Mutations in a minibinder against DNA (cytosine-5)-methyltransferase

The target is a protein annotated as a DNA (cytosine-5)-methyltransferase, possibly a single domain of it.

Target sequence: MTDAERRLWYHLRANRLQGIKFKRQKPLGSYIVDFVCLDKKLVIEVDGGQHQEQAAYDQERDAWLRREGFEVLRFWNTDVLKNMEGVLVTIMRAVQERTLSPDPSPTSVGGEKRISADPT

The site is one face of a target helix and the loops beside it, approached by a helical minibinder of 90 residues.

Starting binder: SALRRAQRRHRRKKRRLAASFARVRNLERWLRRSEAAGGDLAEQAAARRTIKAIRRAMLKAFMELLAVHRLIQRLKRELRRLGLLSPDEQ

The predicted pose of the binder on its target:
């Protein structure tokens, strides 16, 4: 597990986000995801910053996950290491939206260093 | 009633979160423009610290919002059990 993944896990583990349970390295279909909240169908991916080679694979994977009802949030390692607060705000907004609306719109795809808070 | 008070509290907290999102968005826009113009590095660093502080406050606010949401759901369950939940309060 990378340093970024370990640091993010410290915030997600043991229901630290108000009883929201996350699991790590969870198989979903033919894919293994970094983190998942099954109750909210929210997948979190932390990428190593290589950025080039995996775009088509990530698009296919994300499309499959979305057909299964999951929302996918993708962060770079540097986002997690340098802007943990922005990462956690993004995750908590997604949790809130999926708590209030069982079928929310996807918020981000393609995993480019997106840390900004979404507008309401 | 307790349910109506909790619902008002929930709406207030949501509005405050929306305002915080707007503050961060405006600071990020300012920061982007300042960086592009070769602006003052100390002011840019201060803006980054302010954004971080606002985001920390937002995380606390999200936790509080979820707690109020759970309270509302508990109150609705109790009122339904007693037959006192009006259609407007669904």
């Amino acid at each position: 597990m990378t340093d970024a993944e370990r640091r993010l896990w410290y915030h997600l583990r043991a229901n630290r986000l108000q009883g929201i349970k996350f699991k790590r390295q969870k198989p979903l279909g033919s894919y293994i995801v970094d983190f998942v909240c099954l109750d909210k169908k929210l997948v979190i991916e932390v990428d190593g910053g290589q950025h080039q080679e995996q775009a088509a694979y990530d698009q296919e994977r994300d499309a499959w996950l979305r057909r299964e009802g999951f929302e996918v949030l993708r962060f770079w390692n540097t986002d997690v290491l340098k802007n943990m607060e922005g990462v956690l705000v993004t995750i908590m907004r997604a949790v809130q939206e999926r708590t209030l609306s069982p079928d929310p719109s996807p918020t981000s795809v393609g995993g480019e260093k997106r840390i900004s808070a979404d507008p309401t | 009633s307790a349910l109506r008070r909790a619902q008002r509290r929930h709406r207030r907290k949501k509005r405050r979160l929306a305002a915080s999102f707007a503050r961060v968005r405006n600071l990020e826009r300012w920061l982007r423009r300042s960086e592009a113009a070769g602006g003052d590095l100390a002011e840019q660093a201060a803006a980054r610290r302010t954004i971080k502080a606002i985001r920390r406050a937002m995380l606390k606010a999200f936790m509080e919002l979820l707690a109020v949401h759970r309270l509302i759901q508990r109150l609705k369950r109790e009122l339904r059990r007693l037959g006192l939940l009006s259609p407007d309060e669904q």

The target helix presents acidic E85, then nonpolar L88, V89 and M92, basic R93, and finally Q96, T99 and L100; Q18 lies in a nearby loop. Binder positions 10 to 21 belong to helix 1, and 52 to 70 to helix 2. All structures and binding outcomes here are computed, not measured. Each design is made from and compared with the parent, the best design so far.

1. L59I changes a leucine resting against target L88 and V89. For this variant, binding is predicted to deteriorate. No reliable pose emerges, perhaps because the beta-branched side chain fits poorly in this parent.

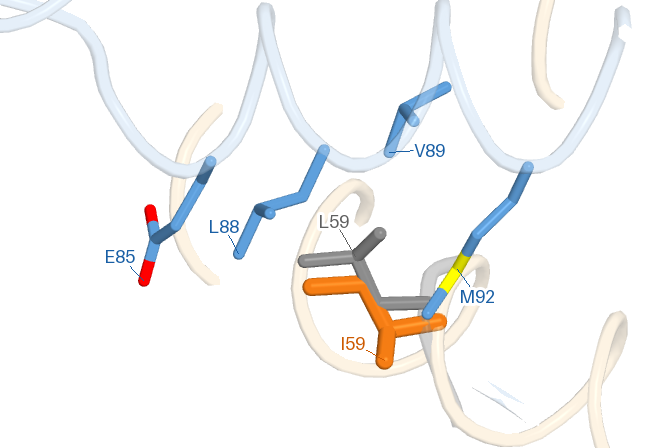
L59I beside target E85, L88, V89 and M92, with the old side chain gray, the new one orange and target residues blue. Throughout, dashed lines are the polar contacts of just the one model drawn; the discussion ignores those that don't recur across predictions.

2. M63G removes a side chain lying against target Q18. The computed verdict is greatly improved binding. Glycine only grazes Q18, which now hydrogen-bonds to the backbone of binder L59 and loses its bond to binder R70. Binder K14 also reaches target L100. Removing bulk probably lets the loop settle against the helix. This design becomes the parent.

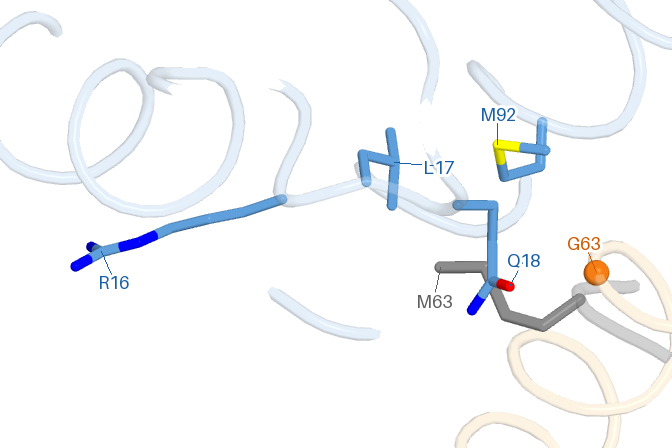
M63G beside target R16, L17, Q18 and M92.

3. F21K and L65H replace a ring touching target V89 and R93 and a leucine touching target Q96. The predicted call is far worse. The binder cannot be placed with confidence. Lysine may be repelled by R93, but either mutation could be responsible.

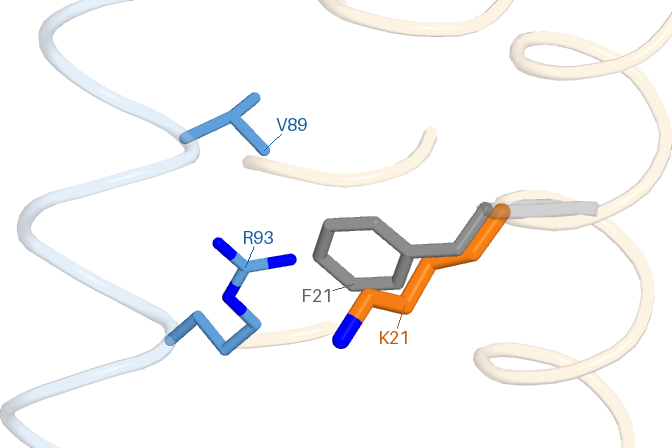
F21K laid onto the parent's pose, with target V89 and R93.

4. F62Q replaces the ring nestled among target M92, R93 and Q96. If you make this mutation, predicted binding goes down sharply. There is no dependable pose, suggesting that a smaller, polar amide cannot stand in for the broad aromatic face.

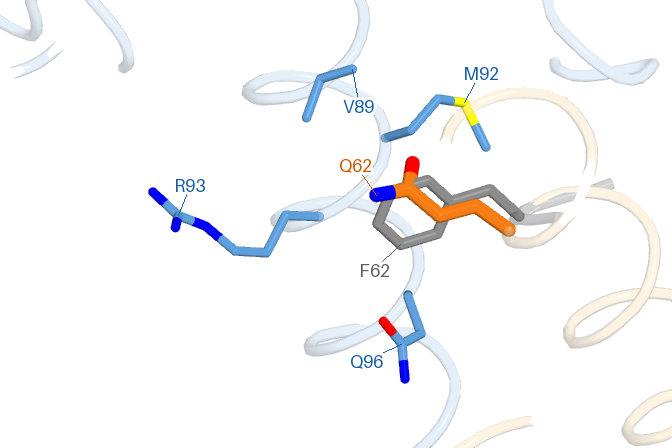
F62Q laid onto the parent's pose, with target V89, M92, R93 and Q96.

5. F21E and L65I alter the ring on target V89 and R93 and the leucine on target Q96. Modeling suggests that the binder gains affinity. E21 forms a salt bridge with R93, I65 only brushes Q96 and L100, and binder H69 rests on target L100. The charge pair is a plausible cause, though neither mutation is tested alone. Both are carried forward.

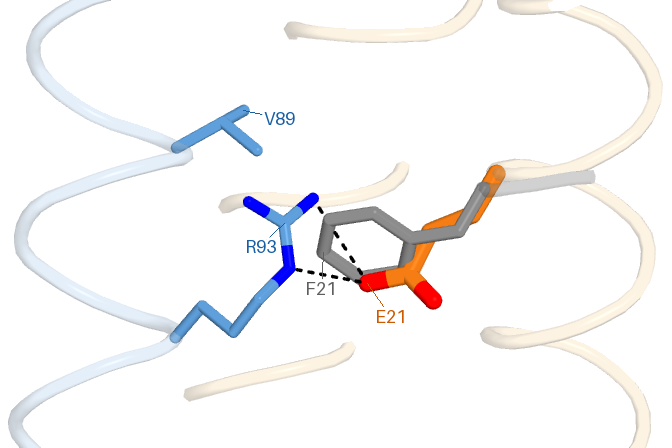
F21E beside target V89 and R93.

6. L66R puts a charge in place of a leucine that, in this parent, touches target T99. Weaker binding is computed. Arginine hydrogen-bonds to the backbone of target Q18 and meets target I20, but these contacts may not repay the cost of partly burying a charge.

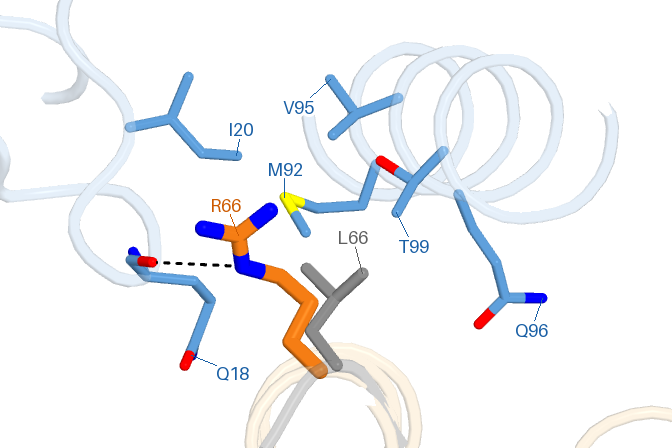
L66R beside target Q18, I20, M92, V95, Q96 and T99.

7. E21A removes the salt bridge to target R93, and K52E reverses a charge lying against target E85. For this variant, binding is expected to deteriorate greatly. The pose changes, and neither new residue keeps a consistent contact. The lost bridge and repulsion from E85 could both contribute.

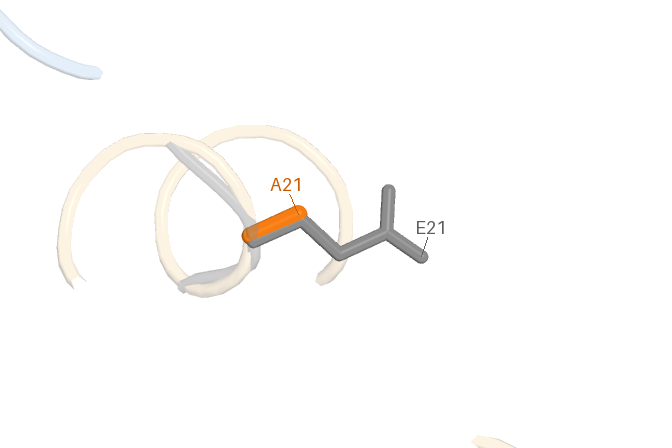
E21A, with the parent laid onto the new pose and no target residue near enough to draw.

8. E21Y and L66G replace the partner of target R93 and the leucine on target T99. The modeled verdict is much reduced binding. No trustworthy pose results. Tyrosine cannot form the salt bridge, while glycine gives up packing and may loosen the helix; their shares cannot be separated.

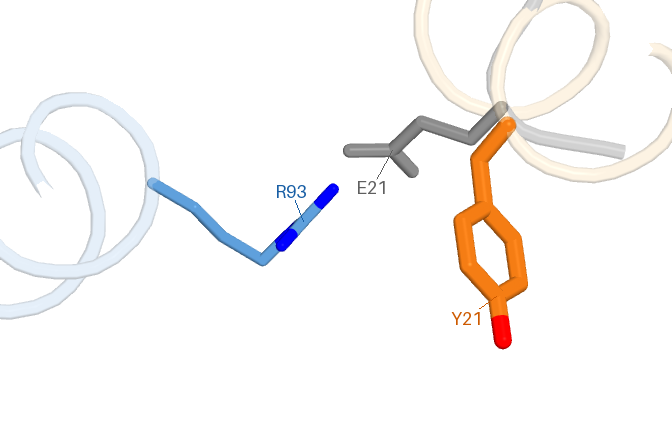
E21Y laid onto the parent's pose, with target R93.

9. F62Y adds a hydroxyl to the ring contacting target M92, R93 and Q96. The predicted call is no real difference. Tyrosine meets the same residues, so the ring appears to be what counts. The parent keeps F62.

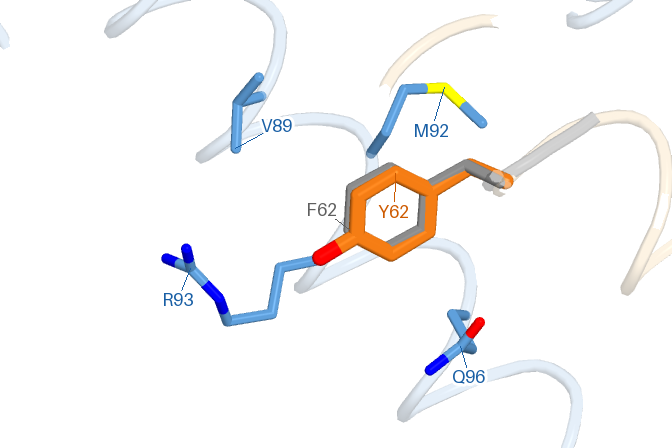
F62Y beside target V89, M92, R93 and Q96.

10. F62Q and I65T replace that same ring and an isoleucine skimming target Q96 and L100. If you make both, computed binding drops steeply. The binder sits differently, with neither residue holding a stable contact. Since F62Q alone fares badly in design 4, losing the ring is probably explanation enough.

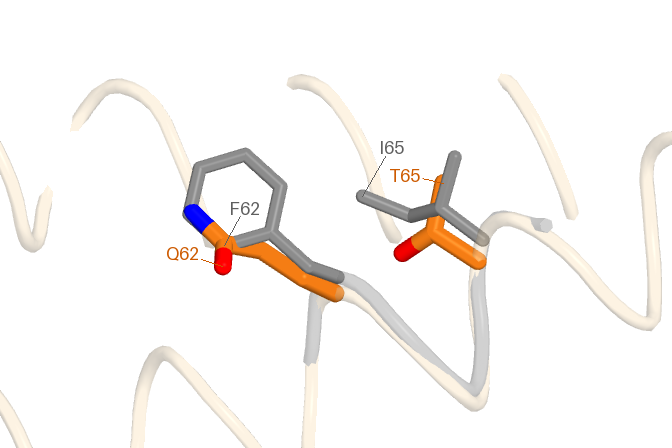
F62Q and I65T, with the parent laid onto the new pose and no target residue near enough to draw.

11. L17H changes a binder leucine that makes only glancing contact with target Q96. Modeling suggests a large loss of affinity. The pose becomes uncertain. So slight a contact does not explain this; the leucine may support the binder's own fold.

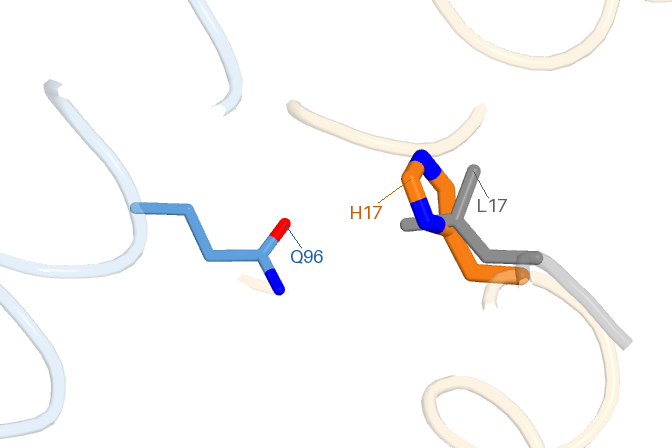
Binder L17H beside target Q96.

12. R55E replaces an arginine that hydrogen-bonds to target N83 and lies along E85, G86 and V89. Computed binding is weaker. Glutamate still touches E85 and V89 and bonds to the G86 backbone, but its negative charge is probably unwelcome beside E85.

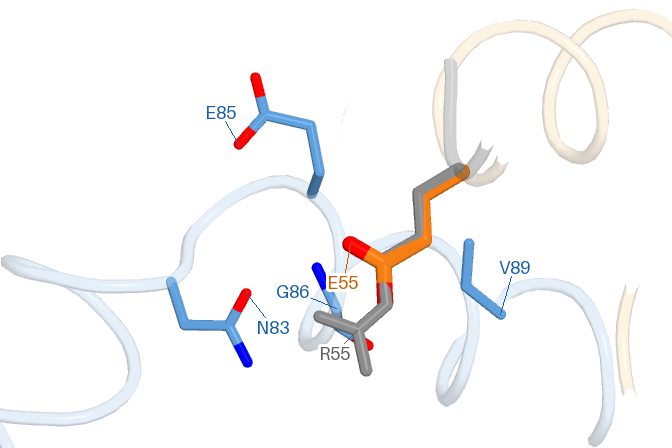
R55E beside target N83, E85, G86 and V89.

13. R55L replaces the same arginine, while G63M restores methionine where glycine grazes target Q18. For this variant, binding is predicted to deteriorate. L55 touches target E85 and V89, and M63 meets target L17 and Q18. Binder L66 and R70 regain contact with Q18, while binder L59 loses target V89. This resembles design 2 in reverse, which points toward the methionine.

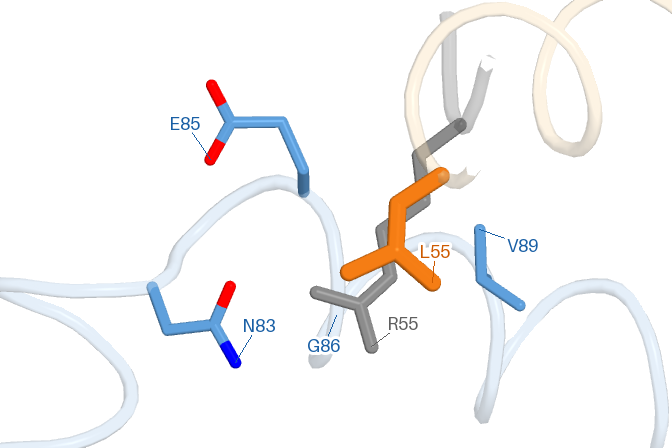
R55L beside target N83, E85, G86 and V89.

14. R55L alone replaces the arginine contacting target N83, E85, G86 and V89. The computed verdict is essentially unchanged binding, and the parent keeps R55. Leucine retains E85 and V89, so the N83 hydrogen bond seems dispensable. That implicates G63M in design 13 and the negative charge in design 12.

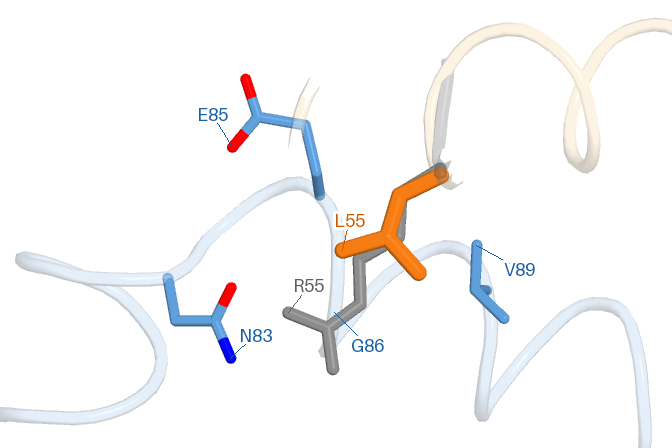
R55L with target N83, E85, G86 and V89.

15. K60R and L66F change a lysine just reaching target Q18 and the leucine on target T99. The modeled call is worse. R60 remains marginal, while F66 spreads over target M92, V95, Q96 and T99. Binder R48 picks up target T120, and binder L59 loses M92. The larger ring may disturb neighboring packing, though its effect is not isolated.

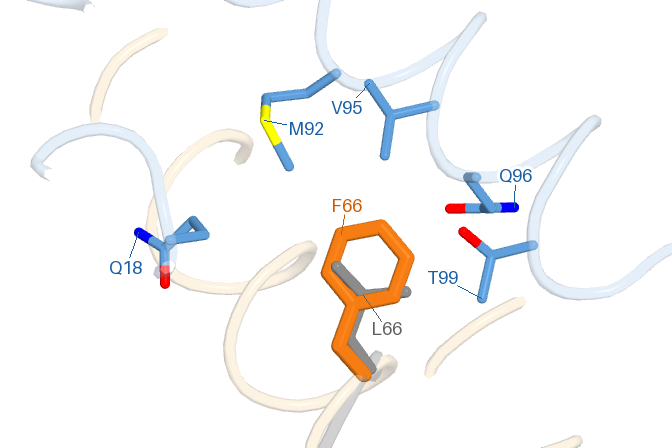
L66F beside target Q18, M92, V95, Q96 and T99.

16. F62V shrinks the side chain set against target M92, R93 and Q96. If you make it, predicted binding falls a long way. Valine keeps M92 and Q96 but misses R93; binder L17 now touches R93, and binder L66 touches Q96. Nonpolar character is apparently insufficient without the ring's reach.

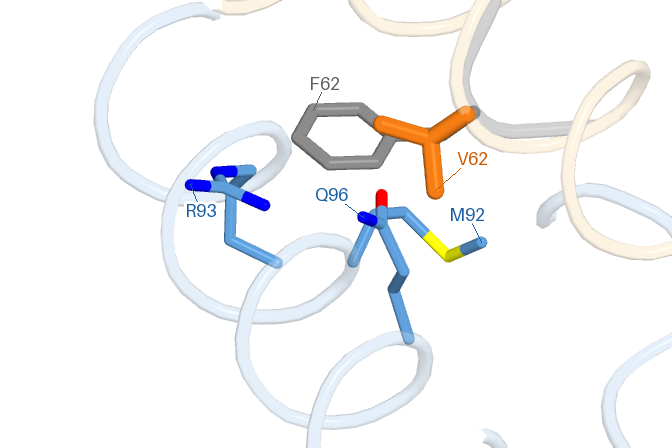
F62V, with the parent laid onto the new pose, beside target M92, R93 and Q96.

17. L59I changes a leucine that now contacts target L88, V89 and M92 and bonds through its backbone to Q18. Modeling suggests that the binder gains affinity. Isoleucine fits against Q18, L88 and V89, and is kept. The contrast with design 1 may reflect room opened by G63, one helical turn away, although this parent also carries F21E and L65I.

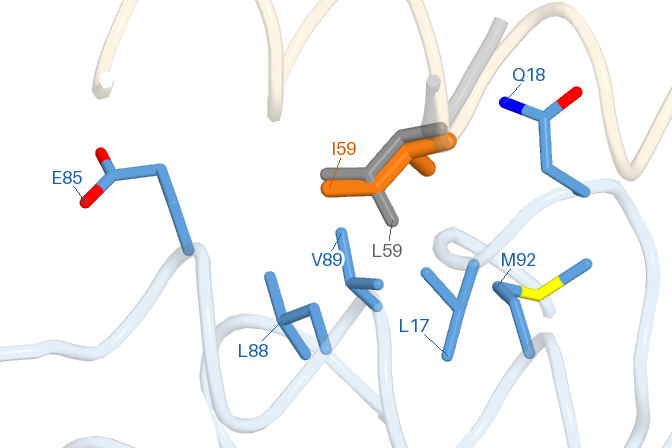
L59I beside target L17, Q18, E85, L88, V89 and M92.

Design 17 ranks best overall. It carries F21E, L59I, M63G and L65I, and is predicted to bind far better than the start, in a confidently modeled pose.

Final binder: SALRRAQRRHRRKKRRLAASEARVRNLERWLRRSEAAGGDLAEQAAARRTIKAIRRAMIKAFGEILAVHRLIQRLKRELRRLGLLSPDEQ

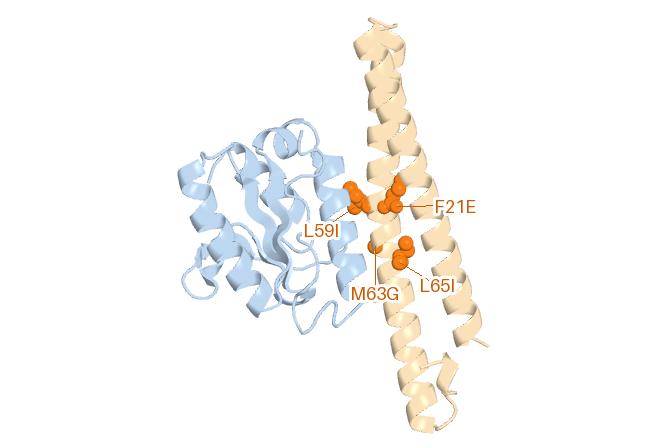
The final complex, with the target pale blue, the binder pale orange and side chains that differ from the start as orange spheres.

The predictions favor a nonpolar center on the binder: phenylalanine or tyrosine at 62 against target M92, R93 and Q96, with M58 on target V89 and I59 on target L88 and V89. Glycine is preferred to methionine at 63, beside the target's Q18 loop, and isoleucine beats leucine at 59 only in the later background that includes it. Toward target T99 and L100, the binder offers H10, K14, H69 and a medium-sized leucine at 66.

Around that center, they favor compatible charges: glutamate at binder 21 facing target R93, on the evidence of paired mutations, and K52 and R56 near target E85, with arginine or leucine at 55. In the binder, they argue against acidic residues near E85, losing the ring at 62, histidine in place of L17, and arginine or, less certainly, phenylalanine or glycine at 66.